Binding a patch that mixes greasy, aromatic and charged side chains is a problem of balance: a binder has to cover the nonpolar surface without burying a charge that has no partner. The target here was a DUF1830 domain-containing protein from Nodosilinea, and the binder was a 116-residue nanobody. All the complexes were modelled, so both structures and binding outcomes are predictions, with nothing measured.

Target sequence: MAYILSLLATESPTKSTPPLLCYHINDTCTTQIVRVMRASVCHFERIIFAGERILFEAFPDSYLEISSSLLGETLTSQIACRLLQVSEWAEA

Starting nanobody: EVQLVESGGGQVETGGSLRLSCQASGSVSSIDFMAWFRQRPGKEREFVATIFMDDGETTYGSSVKGRFTISRDNAKSTVYLQMNSLKPEDTAVYYCYAYYNSRPSWGQGTQVTVSS

Predicted complex (target, then binder):
């Protein structure tokens, strides 16, 4: 299953850099909660089941926060959205 | 492996229309989504439109929403970008893109020039 999430500008004032198109797939066996964060503000949140993927826009200074539960513990990681962009700079 | 060949670029007047085509070959059944990117003069490459190959869901960059339409043929091997109401700011090299097996594949690009 695929989700397309567009970050609509909620009056994001005149950013000099266009948003990036980013991709994330839950290739684990656990359900994930993903959040696109910017300056500690959550811009959207989504539950991503195992095997699901999202395609989303994010400003270059955003990060994706990924949370999952394993054995009663919540495990959270963060990855800069620049590292999730689908465009590849100068490859082959 | 997936190979991509763009066509349909050219010169058009402001307010005009063009349709770009991208033919994919090789492991086309493994493609997750296809997209168009563009690189305007002096700018970094930017996203224009995407289409998922399984359900046909699309999204667009804000500067082109309402003017550009991404679509695909029934065989899912050719993707189109219909560009309407073109502006000089749309002048760029347009790149076809496919994402398969967690790897990007890029076309060589086709030039679109919008004259005032």
């Amino acid at each position: 299953m695929a989700y397309i999430l567009s970050l609509l500008a909620t009056e994001s004032p005149t950013k000099s850099t266009p948003p990036l198109l980013c991709y994330h797939i839950n290739d684990t066996c656990t359900t994930q909660i993903v959040r696109v964060m910017r300056a500690s503000v959550c811009h959207f949140e989504r539950i991503i089941f195992a095997g699901e993927r999202i395609l989303f826009e994010a400003f270059p200074d955003s990060y994706l926060e990924i949370s999952s539960s394993l054995l009663g513990e919540t495990l959270t990681s963060q990855i800069a959205c620049r590292l999730l962009q689908v465009s590849e700079w100068a490859e082959a | 492996e997936v190979q991509l060949v763009e066509s349909g670029g050219g010169q058009v007047e402001t307010g005009g229309s063009l349709r770009l085509s991208c033919q994919a070959s090789g492991s086309v059944s493994s493609i997750d989504f296809m997209a168009w990117f563009r690189q305007r003069p002096g700018k970094e490459r930017e996203f224009v439109a995407t289409i998922f190959m399984d359900d046909g869901e699309t999204t667009y960059g804000s500067s082109v929403k309402g003017r550009f339409t991404i679509s695909r043929d029934n065989a899912k091997s050719t993707v189109y970008l219909q560009m309407n109401s073109l502006k000089p700011e749309d002048t760029a090299v347009y790149y076809c893109y496919a994402y398969y097996n967690s790897r990007p594949s890029w076309g060589q690009g086709t030039q679109v020039t919008v004259s005032s």

Residues are numbered sequentially along each chain, not by an antibody scheme. Every change was in the binder, and each mutant was built on and compared with the incumbent, the best design up to then. The starting nanobody could not be placed reliably on the target, so its residues had no dependable contacts.

The first mutant, D32E, lengthened an acidic side chain in CDR1 by one carbon. It ranked about level with the start. E32 only grazed target Y23, apparently too little to matter.

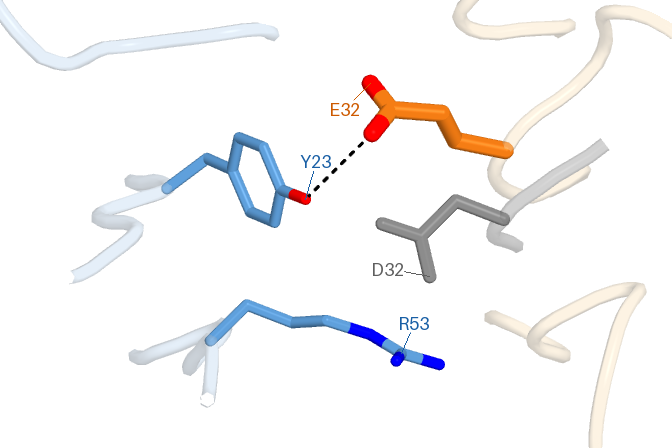
D32E near target Y23 and R53, with the old side chain gray, the new one orange and target residues blue. These views use one predicted model apiece and draw its polar contacts as dashes; a bond that most other predictions lack is treated as absent in the text.

Next door, F33W enlarged an aromatic ring. Predicted binding was essentially unchanged, and the model still found no settled position for the nanobody.

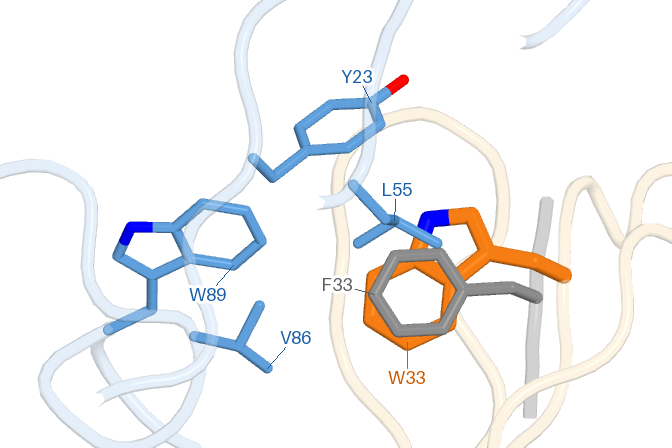
F33W with target Y23, L55, V86 and W89.

The third mutant combined F52L and T59D in CDR2 with Y99T and P104F in CDR3. It ranked lower. With four changes and no dependable complex, the cause could not be traced.

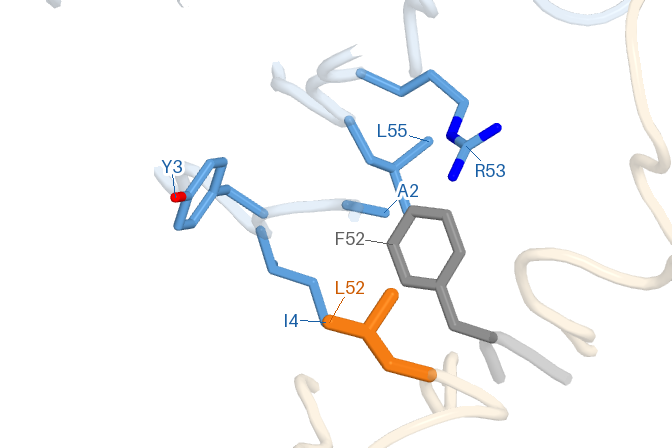
F52L with target A2, Y3, I4, R53 and L55.

F33V, F52A, Y97H and P104L together trimmed or replaced three aromatics and removed a proline. This mutant was less likely to bind, by the model. Losing nonpolar surface may have hurt, but there were no reliable contacts to check.

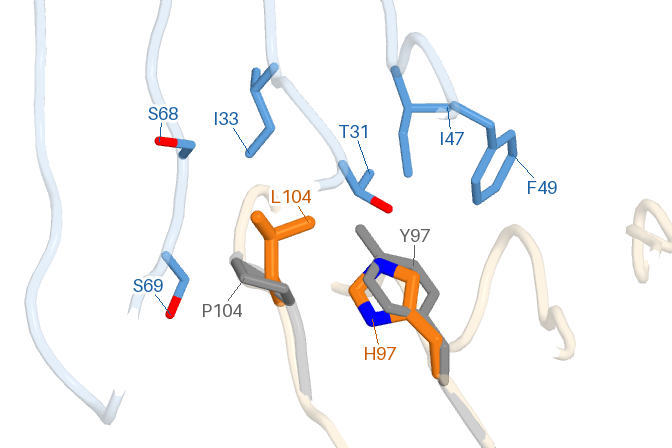
P104L and Y97H, with the old binder laid onto the new pose, near target T31, I33, I47, F49, S68 and S69.

F52Y and Y97W enlarged one aromatic in CDR2 and another in CDR3. The pair was predicted to weaken binding, and the placement remained uncertain.

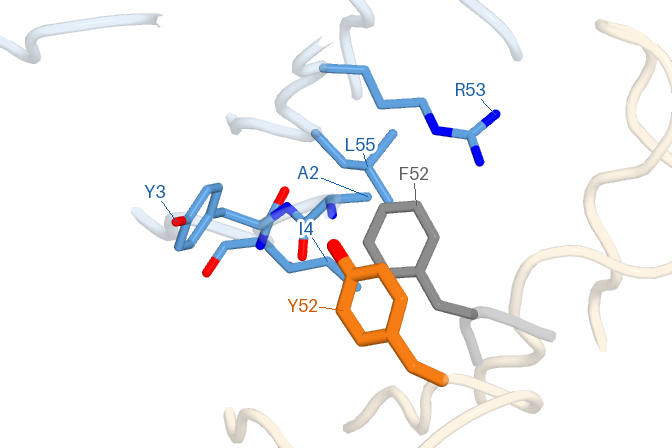
F52Y with target A2, Y3, I4, R53 and L55.

D32N neutralized the CDR1 acid, while F52S swapped a ring for a small polar group. The mutant fell below the start in the ranking, again with no trustworthy interface to explain why.

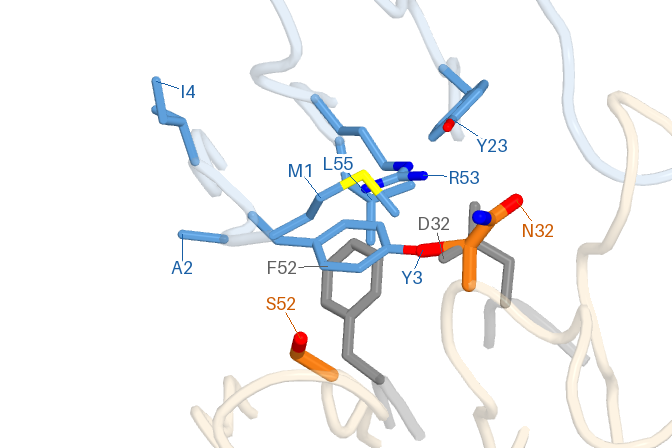
F52S and D32N near target M1, A2, Y3, I4, Y23, R53 and L55.

D32E was then paired with E57T, which removed a negative charge from CDR2. The ranking hardly moved, and the binding mode stayed unresolved.

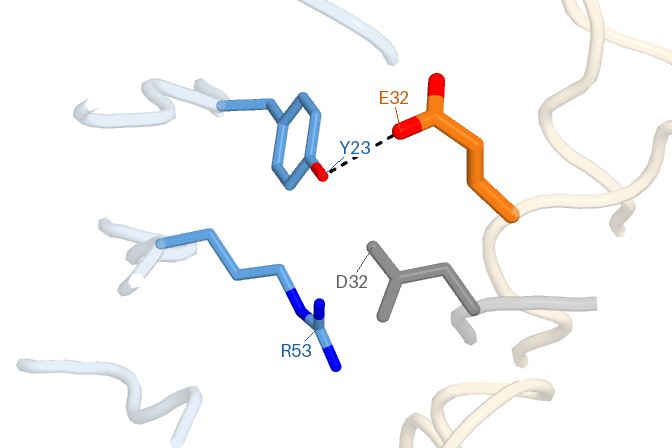
D32E beside target Y23 and R53.

T58P and T59M replaced two adjacent threonines in CDR2. This mutant ranked higher and became the incumbent. The nanobody now had a defined position, with M59 packed against target I4, in the N-terminal stretch, and P58 brushing the same residue. Methionine offers a longer nonpolar reach and proline restricts the backbone, so either could have helped.

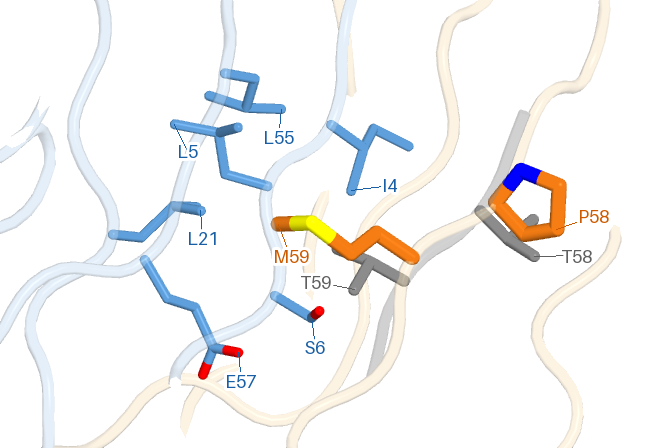
T59M and T58P with target I4, L5, S6, L21, L55 and E57.

E57M and M59W changed two binder residues that both rested on target I4. They were predicted to weaken binding, and the defined placement was lost. A rigid indole may not have fitted where flexible methionine did, though losing the glutamate could also have been responsible.

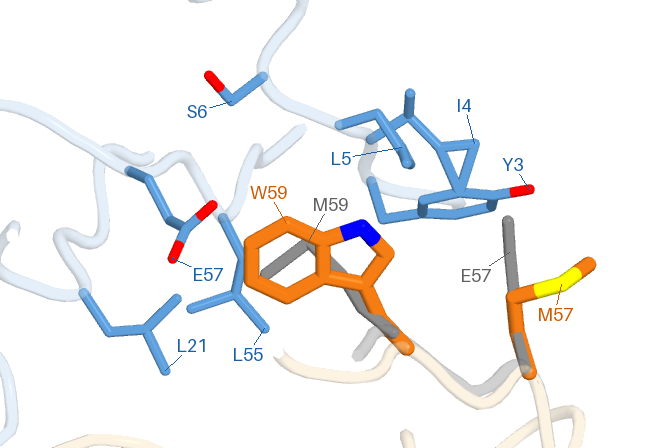
M59W and E57M near target Y3, I4, L5, S6, L21, L55 and E57.

D32G and T50I came next. Binder D32 had made a hydrogen bond to target Y23 and a salt bridge to target R53, while T50 in CDR2 lay against target L55. The mutant ranked far lower and could no longer be placed with confidence. Glycine can make neither side-chain bond, a plausible cost, but the isoleucine was not tested separately.

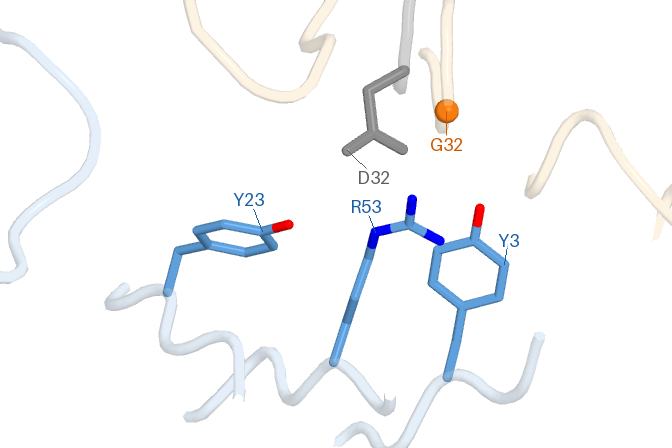
D32G with target Y3, Y23 and R53.

F52L, now on its own, replaced a ring that had contacted target A2, R53 and L55. It was predicted to strengthen binding greatly and was carried forward. L52 sat against target A2 and I4, and contacts appeared elsewhere: binder T50 with target L21, binder M59 with target F56, and binder Y99 with target W89. The smaller, still nonpolar side chain probably let the whole face seat better. The same change had been part of the lower-ranking third mutant, so a group's result says little about each member.

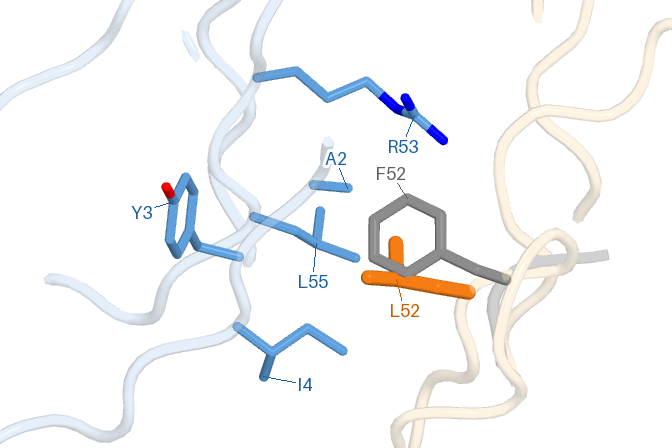
F52L among target A2, Y3, I4, R53 and L55.

F33N and D54F made an aromatic position polar and a charged one aromatic. F33 had covered target Y23, L55 and V86, and D54 in CDR2 had formed a salt bridge with target R53. By the model, the mutant was far less likely to bind, and it had no dependable pose. It gave up both nonpolar packing and a charge pair, and either loss might have been enough.

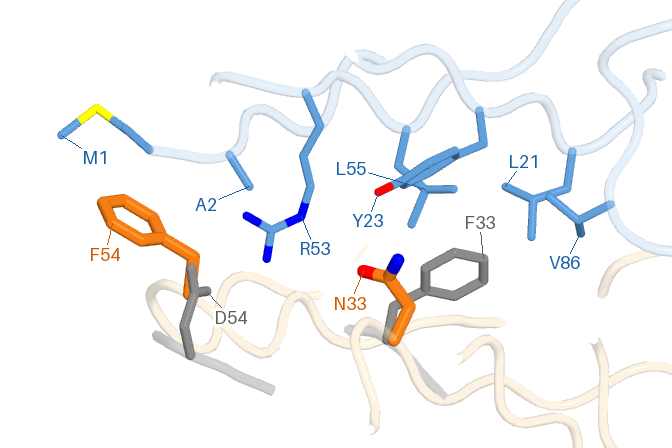
F33N and D54F, laid onto the earlier design's pose, near target M1, A2, L21, Y23, R53, L55 and V86.

Y99F removed the hydroxyl from a CDR3 ring that lay against target Y23 and W89. It ranked about the same, so the incumbent stayed. F99 kept both partners, suggesting that the hydroxyl mattered little. Elsewhere, CDR2 gained contacts with target L5 and L7, while CDR1 lost some with target Y23 and R53.

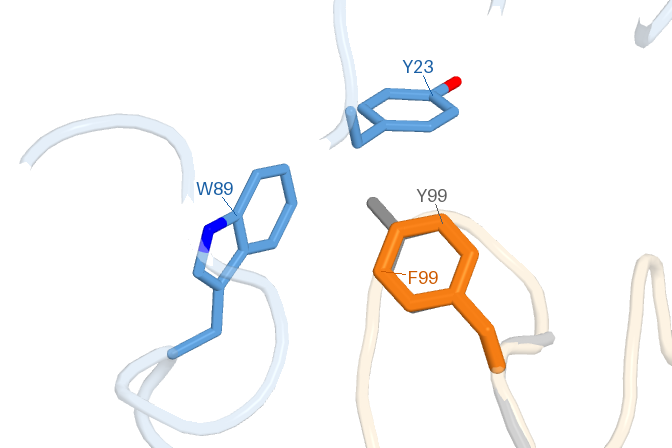
Y99F, with the old binder laid onto the new pose, beside target Y23 and W89.

L52H put an imidazole where leucine had touched target A2 and I4. The ranking dropped sharply and the placement became unreliable. A polar ring was probably a poor match for those nonpolar neighbours.

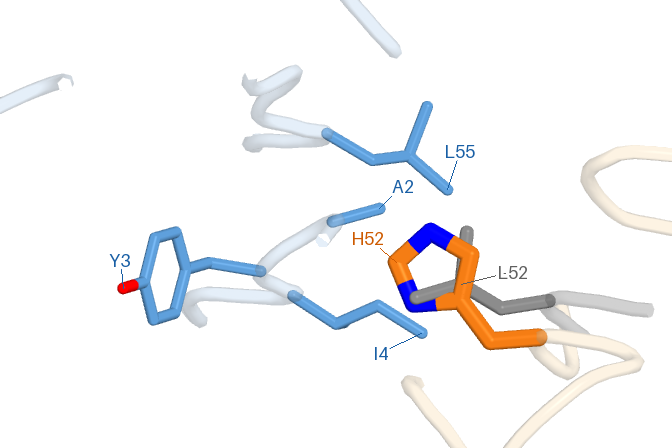
L52H with target A2, Y3, I4 and L55.

F33L tried leucine in place of the ring covering target Y23, L55 and V86. It was predicted to weaken binding severely, leaving no settled complex. Since leucine is also hydrophobic, this position seemed to need the breadth or flat shape of an aromatic.

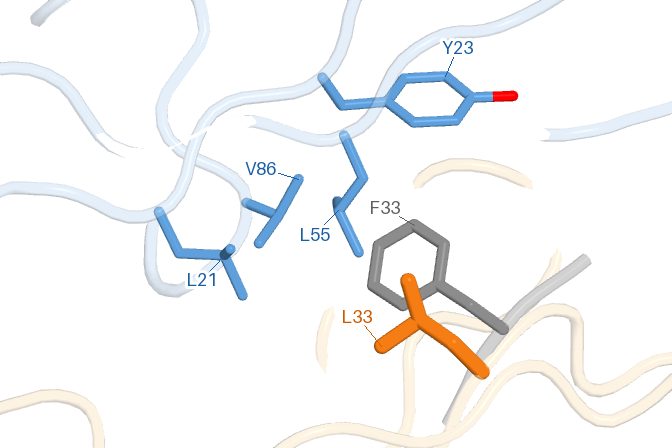
F33L with target L21, Y23, L55 and V86.

The next mutant spanned all three loops with D32E, F33W, T50L and Y97F. In the incumbent, D32 bonded to target Y23 and R53, F33 covered target Y23, L55 and V86, and T50 touched target L21 and L55. Y97 lay against target V86 and hydrogen-bonded to its backbone. The mutant ranked far higher, and all four changes were kept.

The nanobody had shifted on the target. E32 and W33 both packed against target Y3 and hydrogen-bonded to it, with E32 also touching target M1 and W33 spanning target L21, L55 and V86. L50 added target L5 to its partners, and F97 gave up the hydrogen bond but contacted target V86 and W89. Binder L52 moved from target A2 and I4 to Y3 and L5, binder E57 left target I4, and framework E44 gained a salt bridge to target R82. Fuller coverage of the nonpolar surface is a likely explanation, but no single change can take the credit. D32E and F33W had each made little difference alone in the starting nanobody.

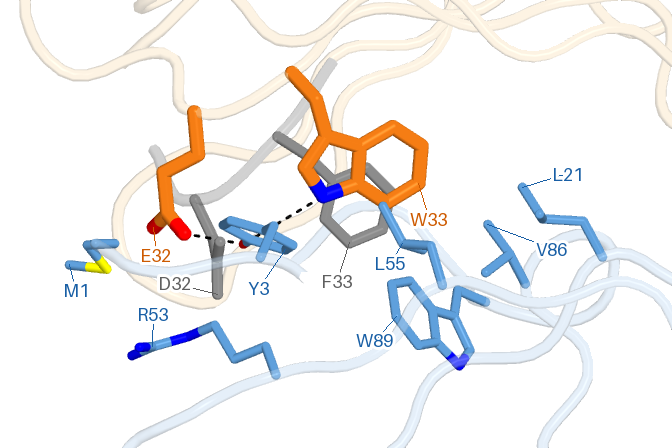
F33W and D32E with target M1, Y3, L21, R53, L55, V86 and W89.

L52I, P58I, Y99D and P104L were then made together. L52 had packed against target Y3 and L5, P58 had skimmed target L5, Y99 had contacted target Y23 and W89, and P104 had rested on target W89. The mutant was much less likely to bind, by the model. L104 reached target W89, A90 and E91, but I52, I58 and D99 made only glancing contacts. Binder W33 also lost target Y3, and binder E32 lost target M1. Putting a carboxylate in place of a ring between two aromatics was one likely cost, and isoleucine's branching near the backbone may have been another.

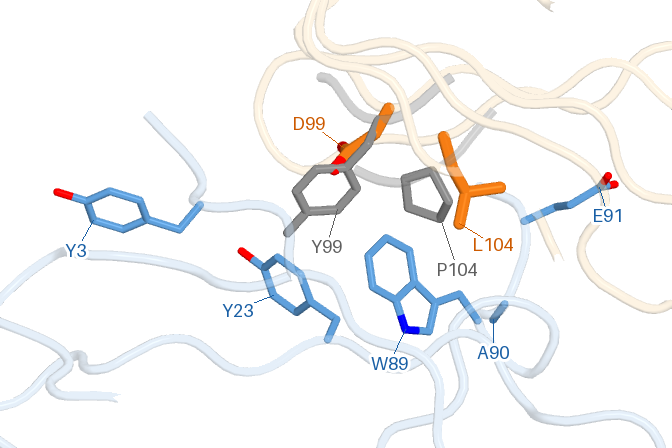
P104L and Y99D with target Y3, Y23, W89, A90 and E91.

L50R and P104M replaced the leucine lying among target L5, L21 and L55 and the proline on target W89. The pair ranked far lower, with no reliable pose. Burying arginine's charge among three leucines was the obvious suspect, although the methionine may have contributed.

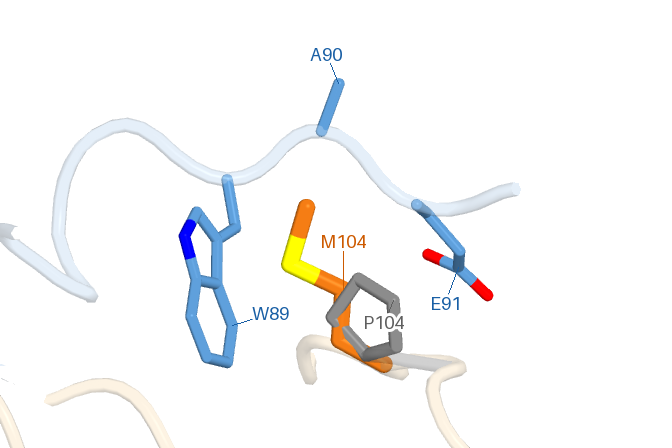
P104M, laid onto the earlier design's pose, near target W89, A90 and E91.

E32Y and Y99Q altered the glutamate that touched target M1 and hydrogen-bonded to target Y3, and the ring against target Y23 and W89. They were predicted to weaken binding greatly, and the complex became uncertain. Tyrosine may have crowded the target's N-terminus, or glutamine may have been a poor substitute for aromatic packing.

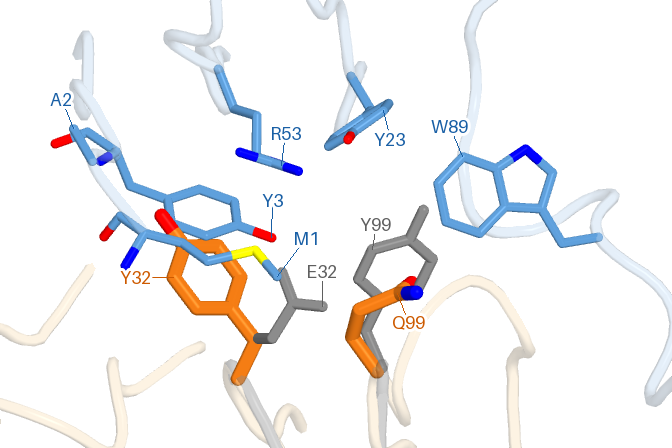
E32Y and Y99Q, laid onto the earlier design's pose, near target M1, A2, Y3, Y23, R53 and W89.

The best design overall was therefore the sixteenth mutant, carrying D32E, F33W, T50L, F52L, T58P, T59M and Y97F. It ranked far above the start and had a confidently predicted interface.

Final nanobody: EVQLVESGGGQVETGGSLRLSCQASGSVSSIEWMAWFRQRPGKEREFVALILMDDGEPMYGSSVKGRFTISRDNAKSTVYLQMNSLKPEDTAVYYCFAYYNSRPSWGQGTQVTVSS

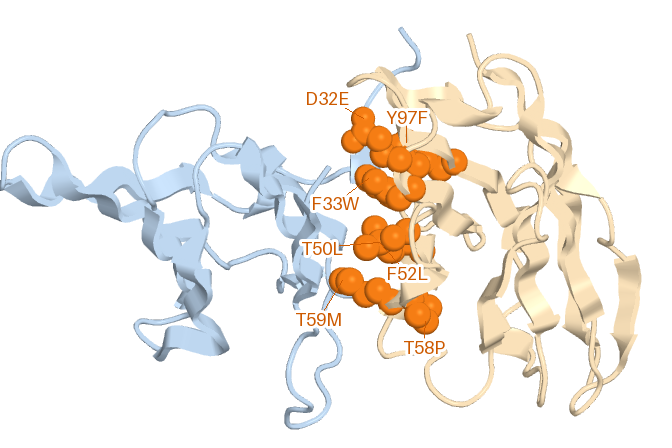
The final complex, with the target pale blue, the binder pale orange and side chains that differ from the start as orange spheres.

For this target, the predictions favor a broad nonpolar face with polar bonds around it. Binder position 33 wants a large aromatic, with tryptophan reaching target Y3, L21, L55 and V86. Leucines at binder positions 50 and 52 and methionine at 59 suit the strand surface around target L5. The clearest single-change gain was leucine over phenylalanine at 52. In CDR3, aromatics at 97 and 99 and proline at 104 gather around target W89, with tyrosine and phenylalanine about equally good at 99.

The binder's framework also takes part: F37 covers target V86 and S87, F47 meets target L21 and E57, and W106 hydrogen-bonds to the backbone of target W89. Acids fit at binder position 32, bonding to target Y3, and at 44, pairing with target R82, although the like charge of target E88 lies close by.

The predictions argue most directly against histidine at binder position 52 and leucine at 33. With less certainty, because these came only in combinations, they also disfavor a charge at 50, tryptophan at 59, glycine or tyrosine at 32, and a nonaromatic polar side chain at 99.